# Mutating a helical minibinder against a pleckstrin homology domain protein

The target is a putative pleckstrin homology domain-containing family A member 8 from a deuterostome, possibly only part of the full protein.

Target sequence: MPEMEGILYKWTNYVSGWQPRWFILDKGILAYYKSQDEVGQGCKGSVKLACCEIDVHGTDPTRVDLIIPGEQHFYVKGTSEAERQRWLVALGSAKACLTDSIVHQGKEESDSNMRSKMSELRLYCDLLMQQVASVKEACEERENNQM

Starting binder: SLEDNKREAQSVLAELRQGMRELRDVIRRGPAADEARTALRYKRAVYNATARHLRRVEAEIARRQ

In silico complex, binder last:
């Protein structure tokens, strides 16, 4: 079973714009398909999370950018801020697991690399704390509905 | 600075520990336990990554002394 799946809008080009795609996150790979019906028929593309940076968009609360340094940017949108948040948590957690497989050069760490990594971890922490609030709220609502 | 980085990592670990305690309480209450278990798995992953990062920062501070 995949870690997460669902619809996100992907930027394609200036002619077609944002298009819905079925995304599947599994084992550090984010793959997308034209629709859910095409799963198993070859994906339209994929991103290895180990190779990208997750960038939370500054002004659009539904948008996340996946940046492959030096070359490729993937622009995606959730169907709502809440859905974007669920995807960010899943993506960040999956990416965090992958950092153990990165072998450093055995030299001193650069301050820039350490600062960048700390910023990434702070982002995931903040997203996870928002998730705690949501889970607690769901718990309270379900307890109230049992009366 | 590396010291700022260290302090931020320690802060993140403390925040994640508190969040994990809250999720364990939700699991004990029953409703939303499945959502809480999923969230706990995510927090544990980020916690472990942050702890590894803190160790790297501390090692670099020691190396530069």

The binder's two helices, joined by a short loop, lie along a target helix running from about Asp111 to Glu143. Binder Val12, Leu16, Leu23 and Val46 meet a largely nonpolar strip that includes target Met118, Cys125, Leu128 and Val132, with salt bridges alongside. Tyr42 reaches a second target helix. Throughout, residues numbered up to 65 are the binder's, and higher numbers are the target's.

All structures and binding effects here are computed and would need confirming by experiment. Each variant is compared with its parent, the best design so far.

## Val26 to Ile, Glu35 to Ala and Ala36 to Phe

Val26 rests on target Lys136 and Cys139, Glu35 touches Val135 and pairs with Arg142, and Ala36 grazes Val135. Under these mutations, the interface is predicted to become neither stronger nor weaker, so the parent stays. Phe36 covers Val135, Lys136 and Cys139, but Ile26 makes little contact and the salt bridge disappears. Gains and losses may cancel.

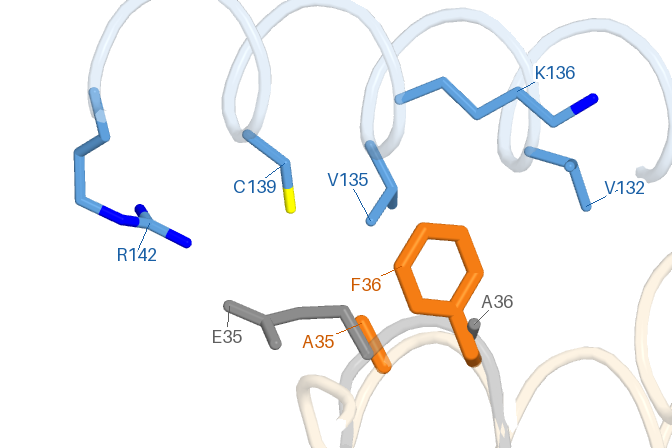
Ala36 to Phe and Glu35 to Ala near target Val135, Lys136, Cys139 and Arg142, with old side chains gray, new ones orange and target residues blue. In every panel, a dashed line is a polar contact in that particular model; the text counts only contacts that most of the models share.

## Asn5 to Ile

Asn5 touches target Met118 and hydrogen-bonds to the backbone of Met114. The Ile5 variant is no different from the parent in predicted binding and is set aside. Isoleucine lies against Met114, Arg115 and Met118, apparently trading the hydrogen bond for nonpolar contact of similar value.

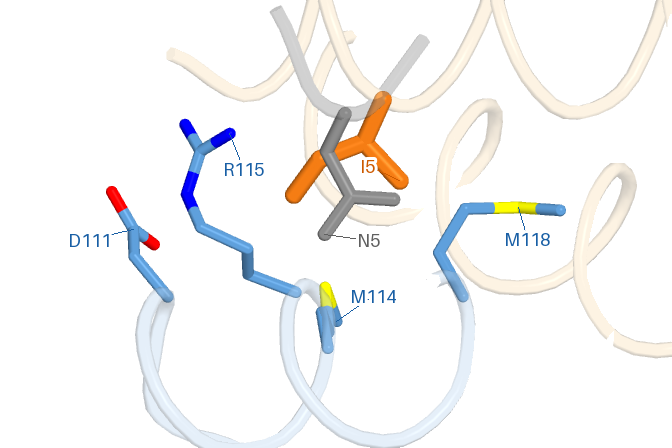
Asn5 to Ile beside target Met114, Arg115 and Met118.

## Glu15 to Tyr and Ala32 to Asp

Glu15 pairs with target Arg122 and touches Cys125, though it sits near the like-charged Asp126. Ala32, in the loop, touches Cys139. In the model, this pair appears to compromise binding, and it is dropped. Asp32 gains a salt bridge to Arg142, while Tyr15 gives up the one to Arg122. Packing also loosens at binder Glu22, Leu23 and Arg29, which may outweigh the new charge pair.

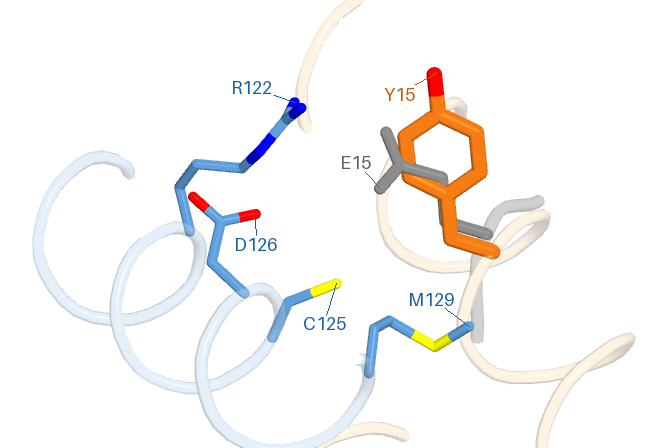
Glu15 to Tyr among target Arg122, Cys125 and Asp126.

## Ser11 to Glu

Ser11 only brushes target Arg122. If it became glutamate, predicted binding would probably be untouched, so serine stays. Glu11 remains just as peripheral: a nearby opposite charge does not guarantee a salt bridge.

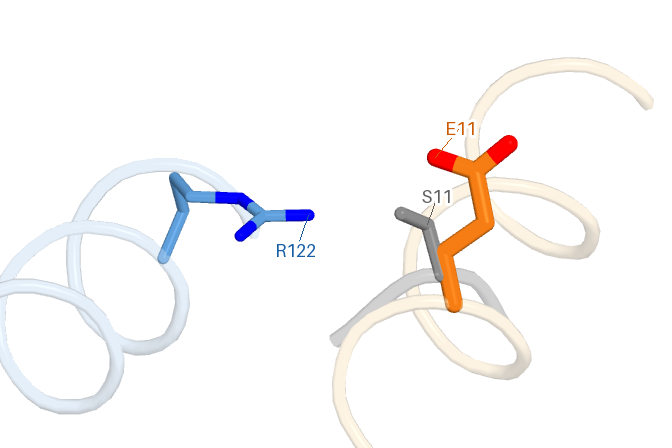
Ser11 to Glu near target Arg122.

## Gly19 to Leu

Gly19, in the first helix, scarcely reaches target Met129 and Val132. Leucine here strengthens predicted binding, and the variant becomes the parent. Leu19 nestles against Leu128, Met129 and Val132, although binder Glu15, Glu22 and Leu23 each lose a contact. It likely fills a hydrophobic gap that glycine leaves empty, and leucine also favors helix formation.

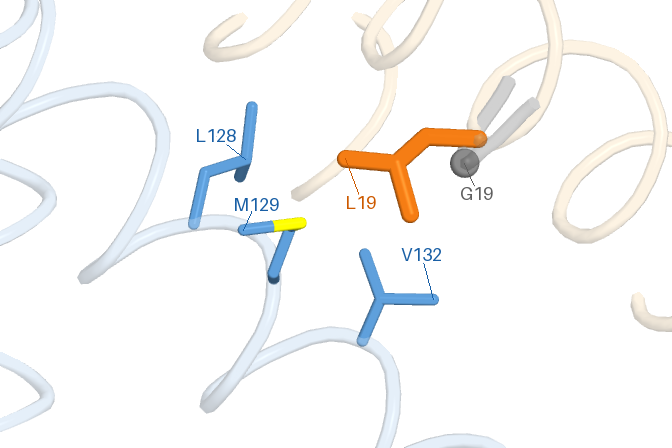
Gly19 to Leu facing target Leu128, Met129 and Val132.

## His53 to Phe

His53 lies against target Met114, Lys117, Met118 and Leu121. Relative to the parent, the Phe53 variant is expected to bind about the same, and it is not kept. The new ring meets the same residues, while binder Asn5 and Val12 lose contact with Met118. Extra hydrophobicity seems to add little here.

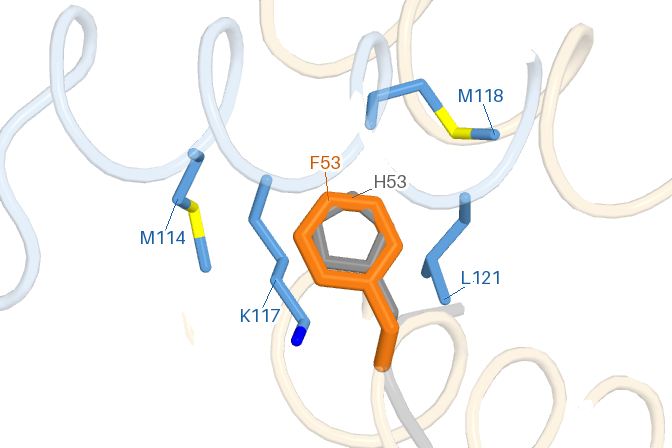
His53 to Phe against target Met114, Lys117, Met118 and Leu121.

## Arg29 to His and Ala36 to Arg

Arg29 touches target Cys139 and forms salt bridges with Glu140 and Glu143, while Ala36 is just within reach of Val135. With both mutations, the modelled interface becomes weaker, and the parent stands. Neither new side chain holds a steady contact, and the loop loses some grip. Histidine, shorter and mostly uncharged, is probably a poor partner for the glutamates, though Arg36 may share the blame.

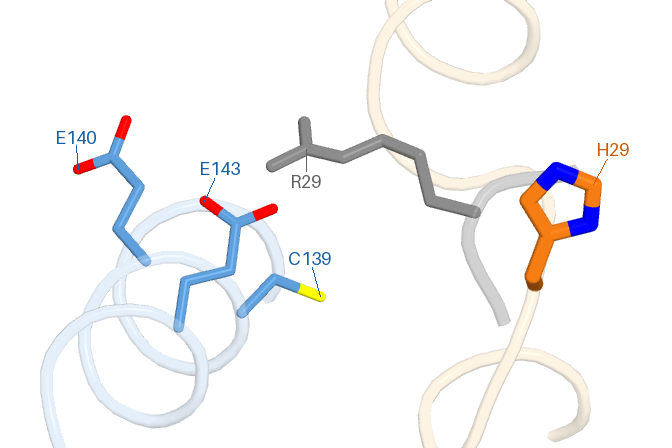
Arg29 to His near target Cys139, Glu140 and Glu143.

## Glu8 to Trp, Val12 to Pro and Arg64 to Asp

Glu8 and Val12 both contact target Met118 and Arg122, Val12 also meets Cys125, and Arg64 pairs with Asp111. This variant is predicted to be a far weaker binder than the parent and is discarded. It cannot be placed reliably on the target. Proline probably disrupts the first helix, and the other mutations remove charges that formed salt bridges, but their effects cannot be separated.

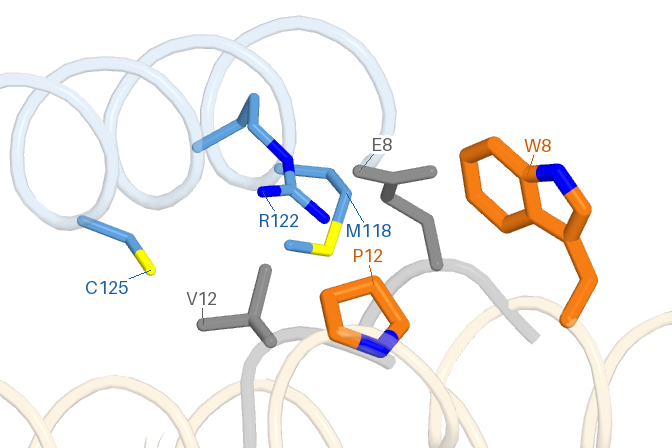
Val12 to Pro and Glu8 to Trp, laid onto the parent's pose beside target Met118, Arg122 and Cys125.

## Leu23 to Val, Ala32 to Leu and Glu60 to Phe

Leu23 contacts target Val132, Ala32 contacts Cys139, and Glu60 contacts Met114. Computationally, these mutations appear to compromise binding severely, and none is retained. No trustworthy binding arrangement emerges, so contacts cannot explain the result. Valine may be too short at position 23, or leucine may crowd the loop.

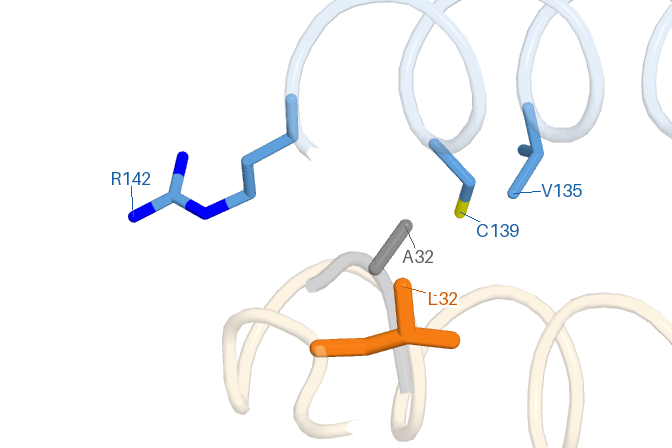
Ala32 to Leu near target Val135, Cys139 and Arg142.

## Pro31 to Gly, His53 to Trp and Arg56 to Val

Pro31 sits against target Arg142 and Glu143, His53 occupies the patch around Met114 and Leu121, and Arg56 skims Asp100, Glu109 and Met114. With all three replaced, predicted binding would probably be unaffected, so the parent remains. Gly31 preserves a backbone hydrogen bond to Arg142 but loses proline's packing. Trp53 gains Ile102 and loses Met118, and Val56 contributes little. Position 53 seems to accept rings of different sizes.

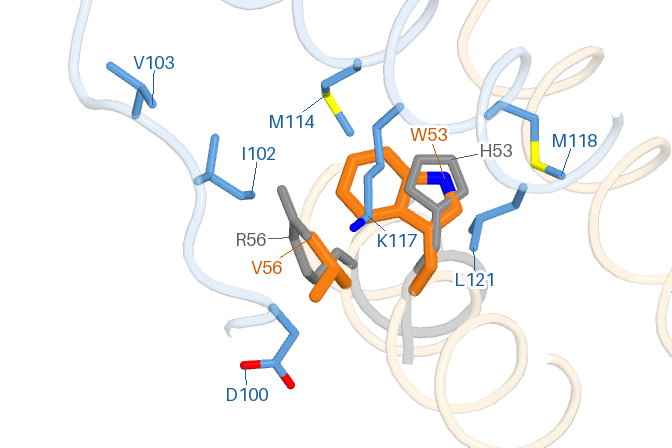
His53 to Trp and Arg56 to Val near target Asp100, Ile102, Met114 and Leu121.

## Asp4 to Glu, Ala39 to Leu and Lys43 to Val

Asp4 has no lasting target contact, Ala39 grazes target Leu128 and Val132, and Lys43 leans on Leu128. Together these mutations strengthen predicted binding, and all three pass into the new parent. Leu39 reaches Gln131, Val132 and Val135, Val43 keeps the Leu128 contact without a charge, and Glu4 stays unengaged. Fuller coverage of the nonpolar strip is a plausible reason, though no single mutation can be credited.

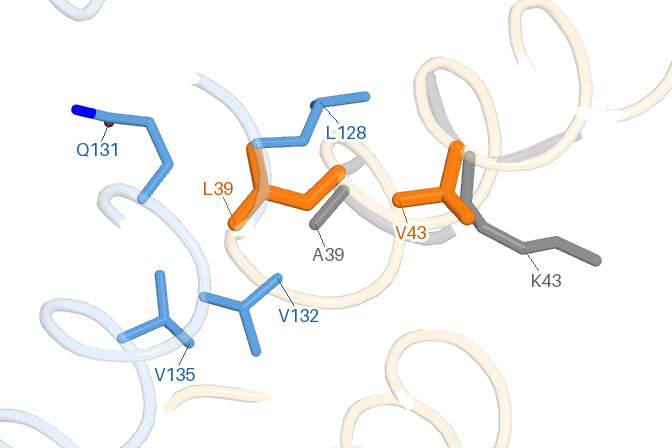
Ala39 to Leu and Lys43 to Val facing target Leu128, Gln131, Val132 and Val135.

## Glu22 to Ser and Arg56 to Lys

In this parent, Glu22 pairs with target Lys136, and Arg56 with Asp100 and Glu109. The variant is expected to bind much as the parent does and is not adopted. Lys56 maintains both salt bridges, whereas Ser22 almost leaves the interface. The link to Lys136 therefore looks dispensable.

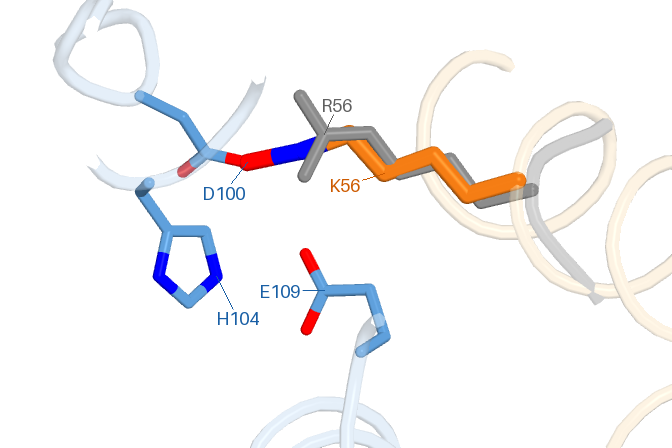
Arg56 to Lys near target Asp100 and Glu109.

## Glu8 to Asp and Tyr42 to Asp

Glu8 touches target Met118 and pairs with Arg122, while Tyr42 spans Val89, Ala90, Ser93 and Leu128. Under these mutations, the interface is predicted to weaken, and both are rejected. The shorter Asp8 loses the salt bridge. Asp42 hydrogen-bonds to Ser93 but lets go of Ala90 and Leu128, and its charge may be unwelcome beside Val89.

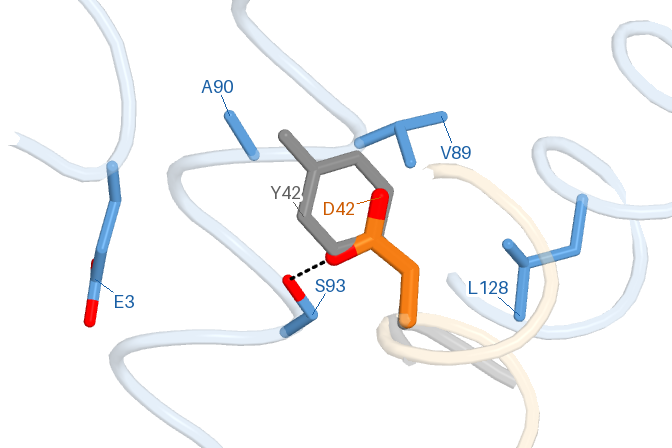
Tyr42 to Asp near target Val89, Ala90, Ser93 and Leu128.

## Glu8 to Ala, Leu16 to Arg and Tyr42 to Ser

Glu8 and Tyr42 hold the contacts just described, and Leu16 rests on target Cys125. This variant is a far weaker binder than the parent by prediction and goes no further. Ala8 cannot form the salt bridge, Arg16 finds no stable partner, and Ser42 hardly reaches the target. Binder Leu19 also loses Leu128. Putting a charge into the nonpolar strip is a likely contributor.

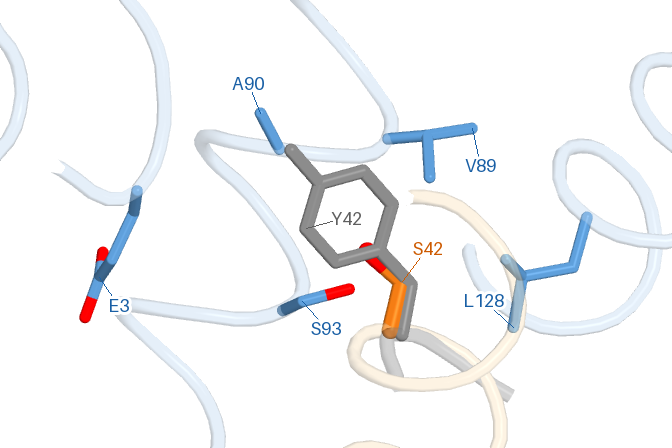
Tyr42 to Ser near target Val89, Ser93 and Leu128.

## Glu22 to Lys, Leu23 to Thr and Glu35 to Leu

Glu22 pairs with target Lys136, Leu23 contacts Val132, and Glu35 touches Val135 and pairs with Arg142. The calculations suggest that these mutations greatly compromise binding, so the parent is kept. Both salt bridges vanish, and Thr23 only skims Val132. Each bridge was lost in an earlier variant without net harm, so suspicion falls on the shortened residue 23, repulsion between Lys22 and Lys136, or the combined losses.

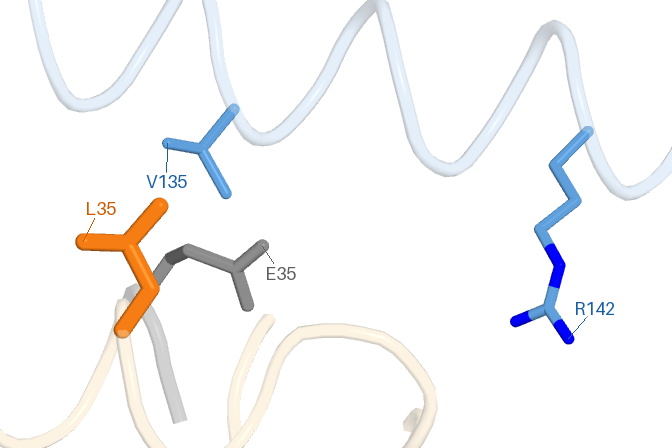
Glu35 to Leu beside target Val135 and Arg142.

## Tyr42 to Gln

Tyr42 links target Val89, Ala90 and Ser93 on one helix with Leu128 on the other. If glutamine replaced it, predicted binding would probably be unchanged, and tyrosine stays. Gln42 retains only Val89 and Ser93, suggesting that the ring's wider reach is not essential.

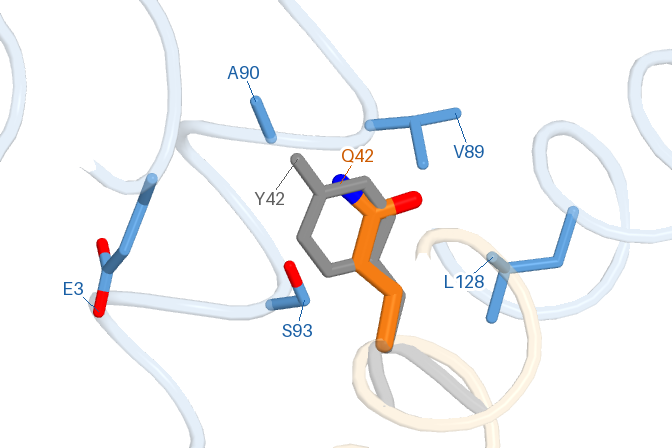
Tyr42 to Gln near target Val89, Ala90, Ser93 and Leu128.

## Thr50 to Ile and Glu60 to Pro

Thr50 lightly touches target Leu121, and Glu60 rests on Met114. The pair weakens predicted binding and is not carried forward. Ile50 gains packing against Met118 and Leu121, but Pro60 leaves the target, and binder Asn5 loses its contacts. Proline may distort the end of the second helix, masking any benefit from isoleucine.

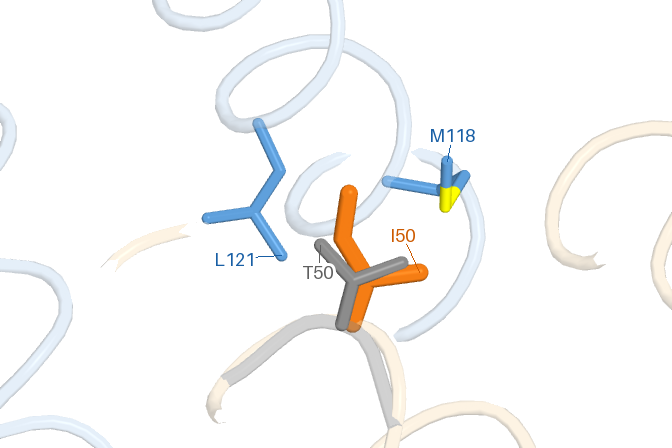
Thr50 to Ile facing target Met118 and Leu121.

## Tyr42 to Phe

This mutation removes only the hydroxyl from the ring lying against target Val89, Ala90, Ser93 and Leu128. Relative to the parent, the variant is expected to bind worse, and it is dropped. Phe42 loses Leu128, and binder Arg56 loses its bridge to Glu109. Since Gln42 also lacks the Leu128 contact, that loss does not explain the result. The site may prefer a long side chain with an uncharged polar tip.

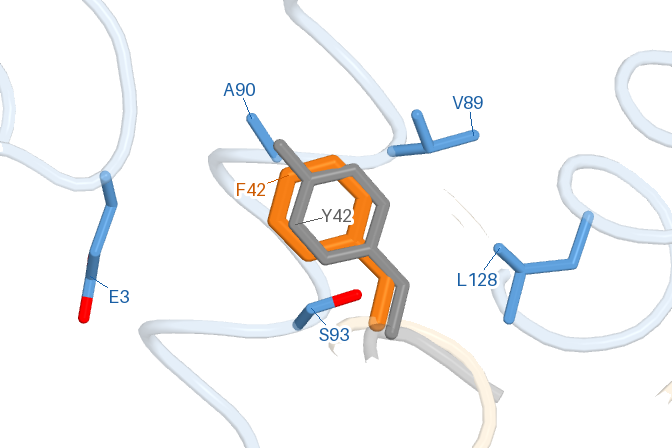
Tyr42 to Phe near target Val89, Ala90, Ser93 and Leu128.

## Asn5 to Ile and Tyr42 to Gln

Asn5 still meets target Met118 and the Met114 backbone, and Tyr42 still spans the two target helices. Under both mutations, the interface is predicted to become stronger, making this variant the parent. Ile5 covers Met114, Arg115 and Met118, and Gln42 touches Val89 and Ser93. Binder Leu2 now reaches Asp111, and His53 hydrogen-bonds to the Met114 backbone. Each mutation looked neutral alone, although Ile5 was tested in an earlier parent. The gain may depend on the combination, but the contacts do not show why.

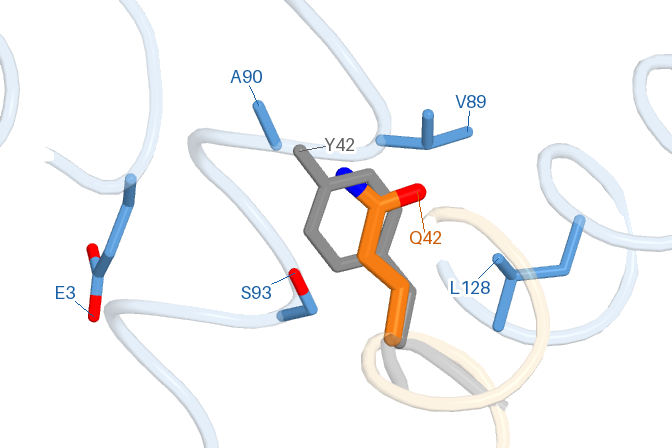
Tyr42 to Gln near target Val89, Ala90, Ser93 and Leu128.

## The resulting design

The best design carries Asp4 to Glu, Asn5 to Ile, Gly19 to Leu, Ala39 to Leu, Tyr42 to Gln and Lys43 to Val. It is predicted to bind far better than the starting design, with a confidently modelled interface in which Glu4 now pairs with target Arg115.

Final binder: SLEEIKREAQSVLAELRQLMRELRDVIRRGPAADEARTLLRQVRAVYNATARHLRRVEAEIARRQ

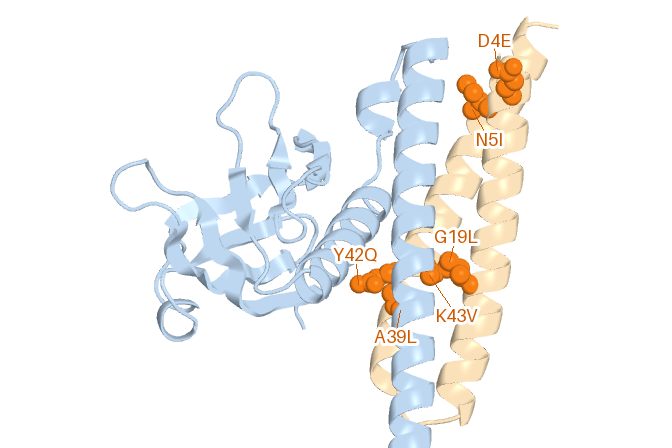
The final complex, with the target pale blue, the binder pale orange and side chains that differ from the start as orange spheres.

## What this target wants from a binder

The predictions favor continuous nonpolar coverage of the target helix from Met114 to Val135. Binder Ile5 and Val12 cover the Met118 end, Leu16 meets Cys125, and Leu19, Leu23, Leu39, Val43 and Val46 cover the stretch around Leu128 and Val132. The clearest single gain comes from filling the gap at position 19 with leucine.

Position 53 tolerates several aromatic rings. At position 42, facing target Val89 and Ser93, the predictions favor glutamine, paired with Ile5, or tyrosine over phenylalanine. Along the edges, they support keeping Glu8 and Glu15 opposite Arg122, and Arg29 near Glu143, although these were changed only alongside other residues.

The features to avoid also come mostly from combined mutations: proline within either helix, a charge at position 16, shorter side chains at 23, larger ones at 32, and a positive charge facing target Lys136.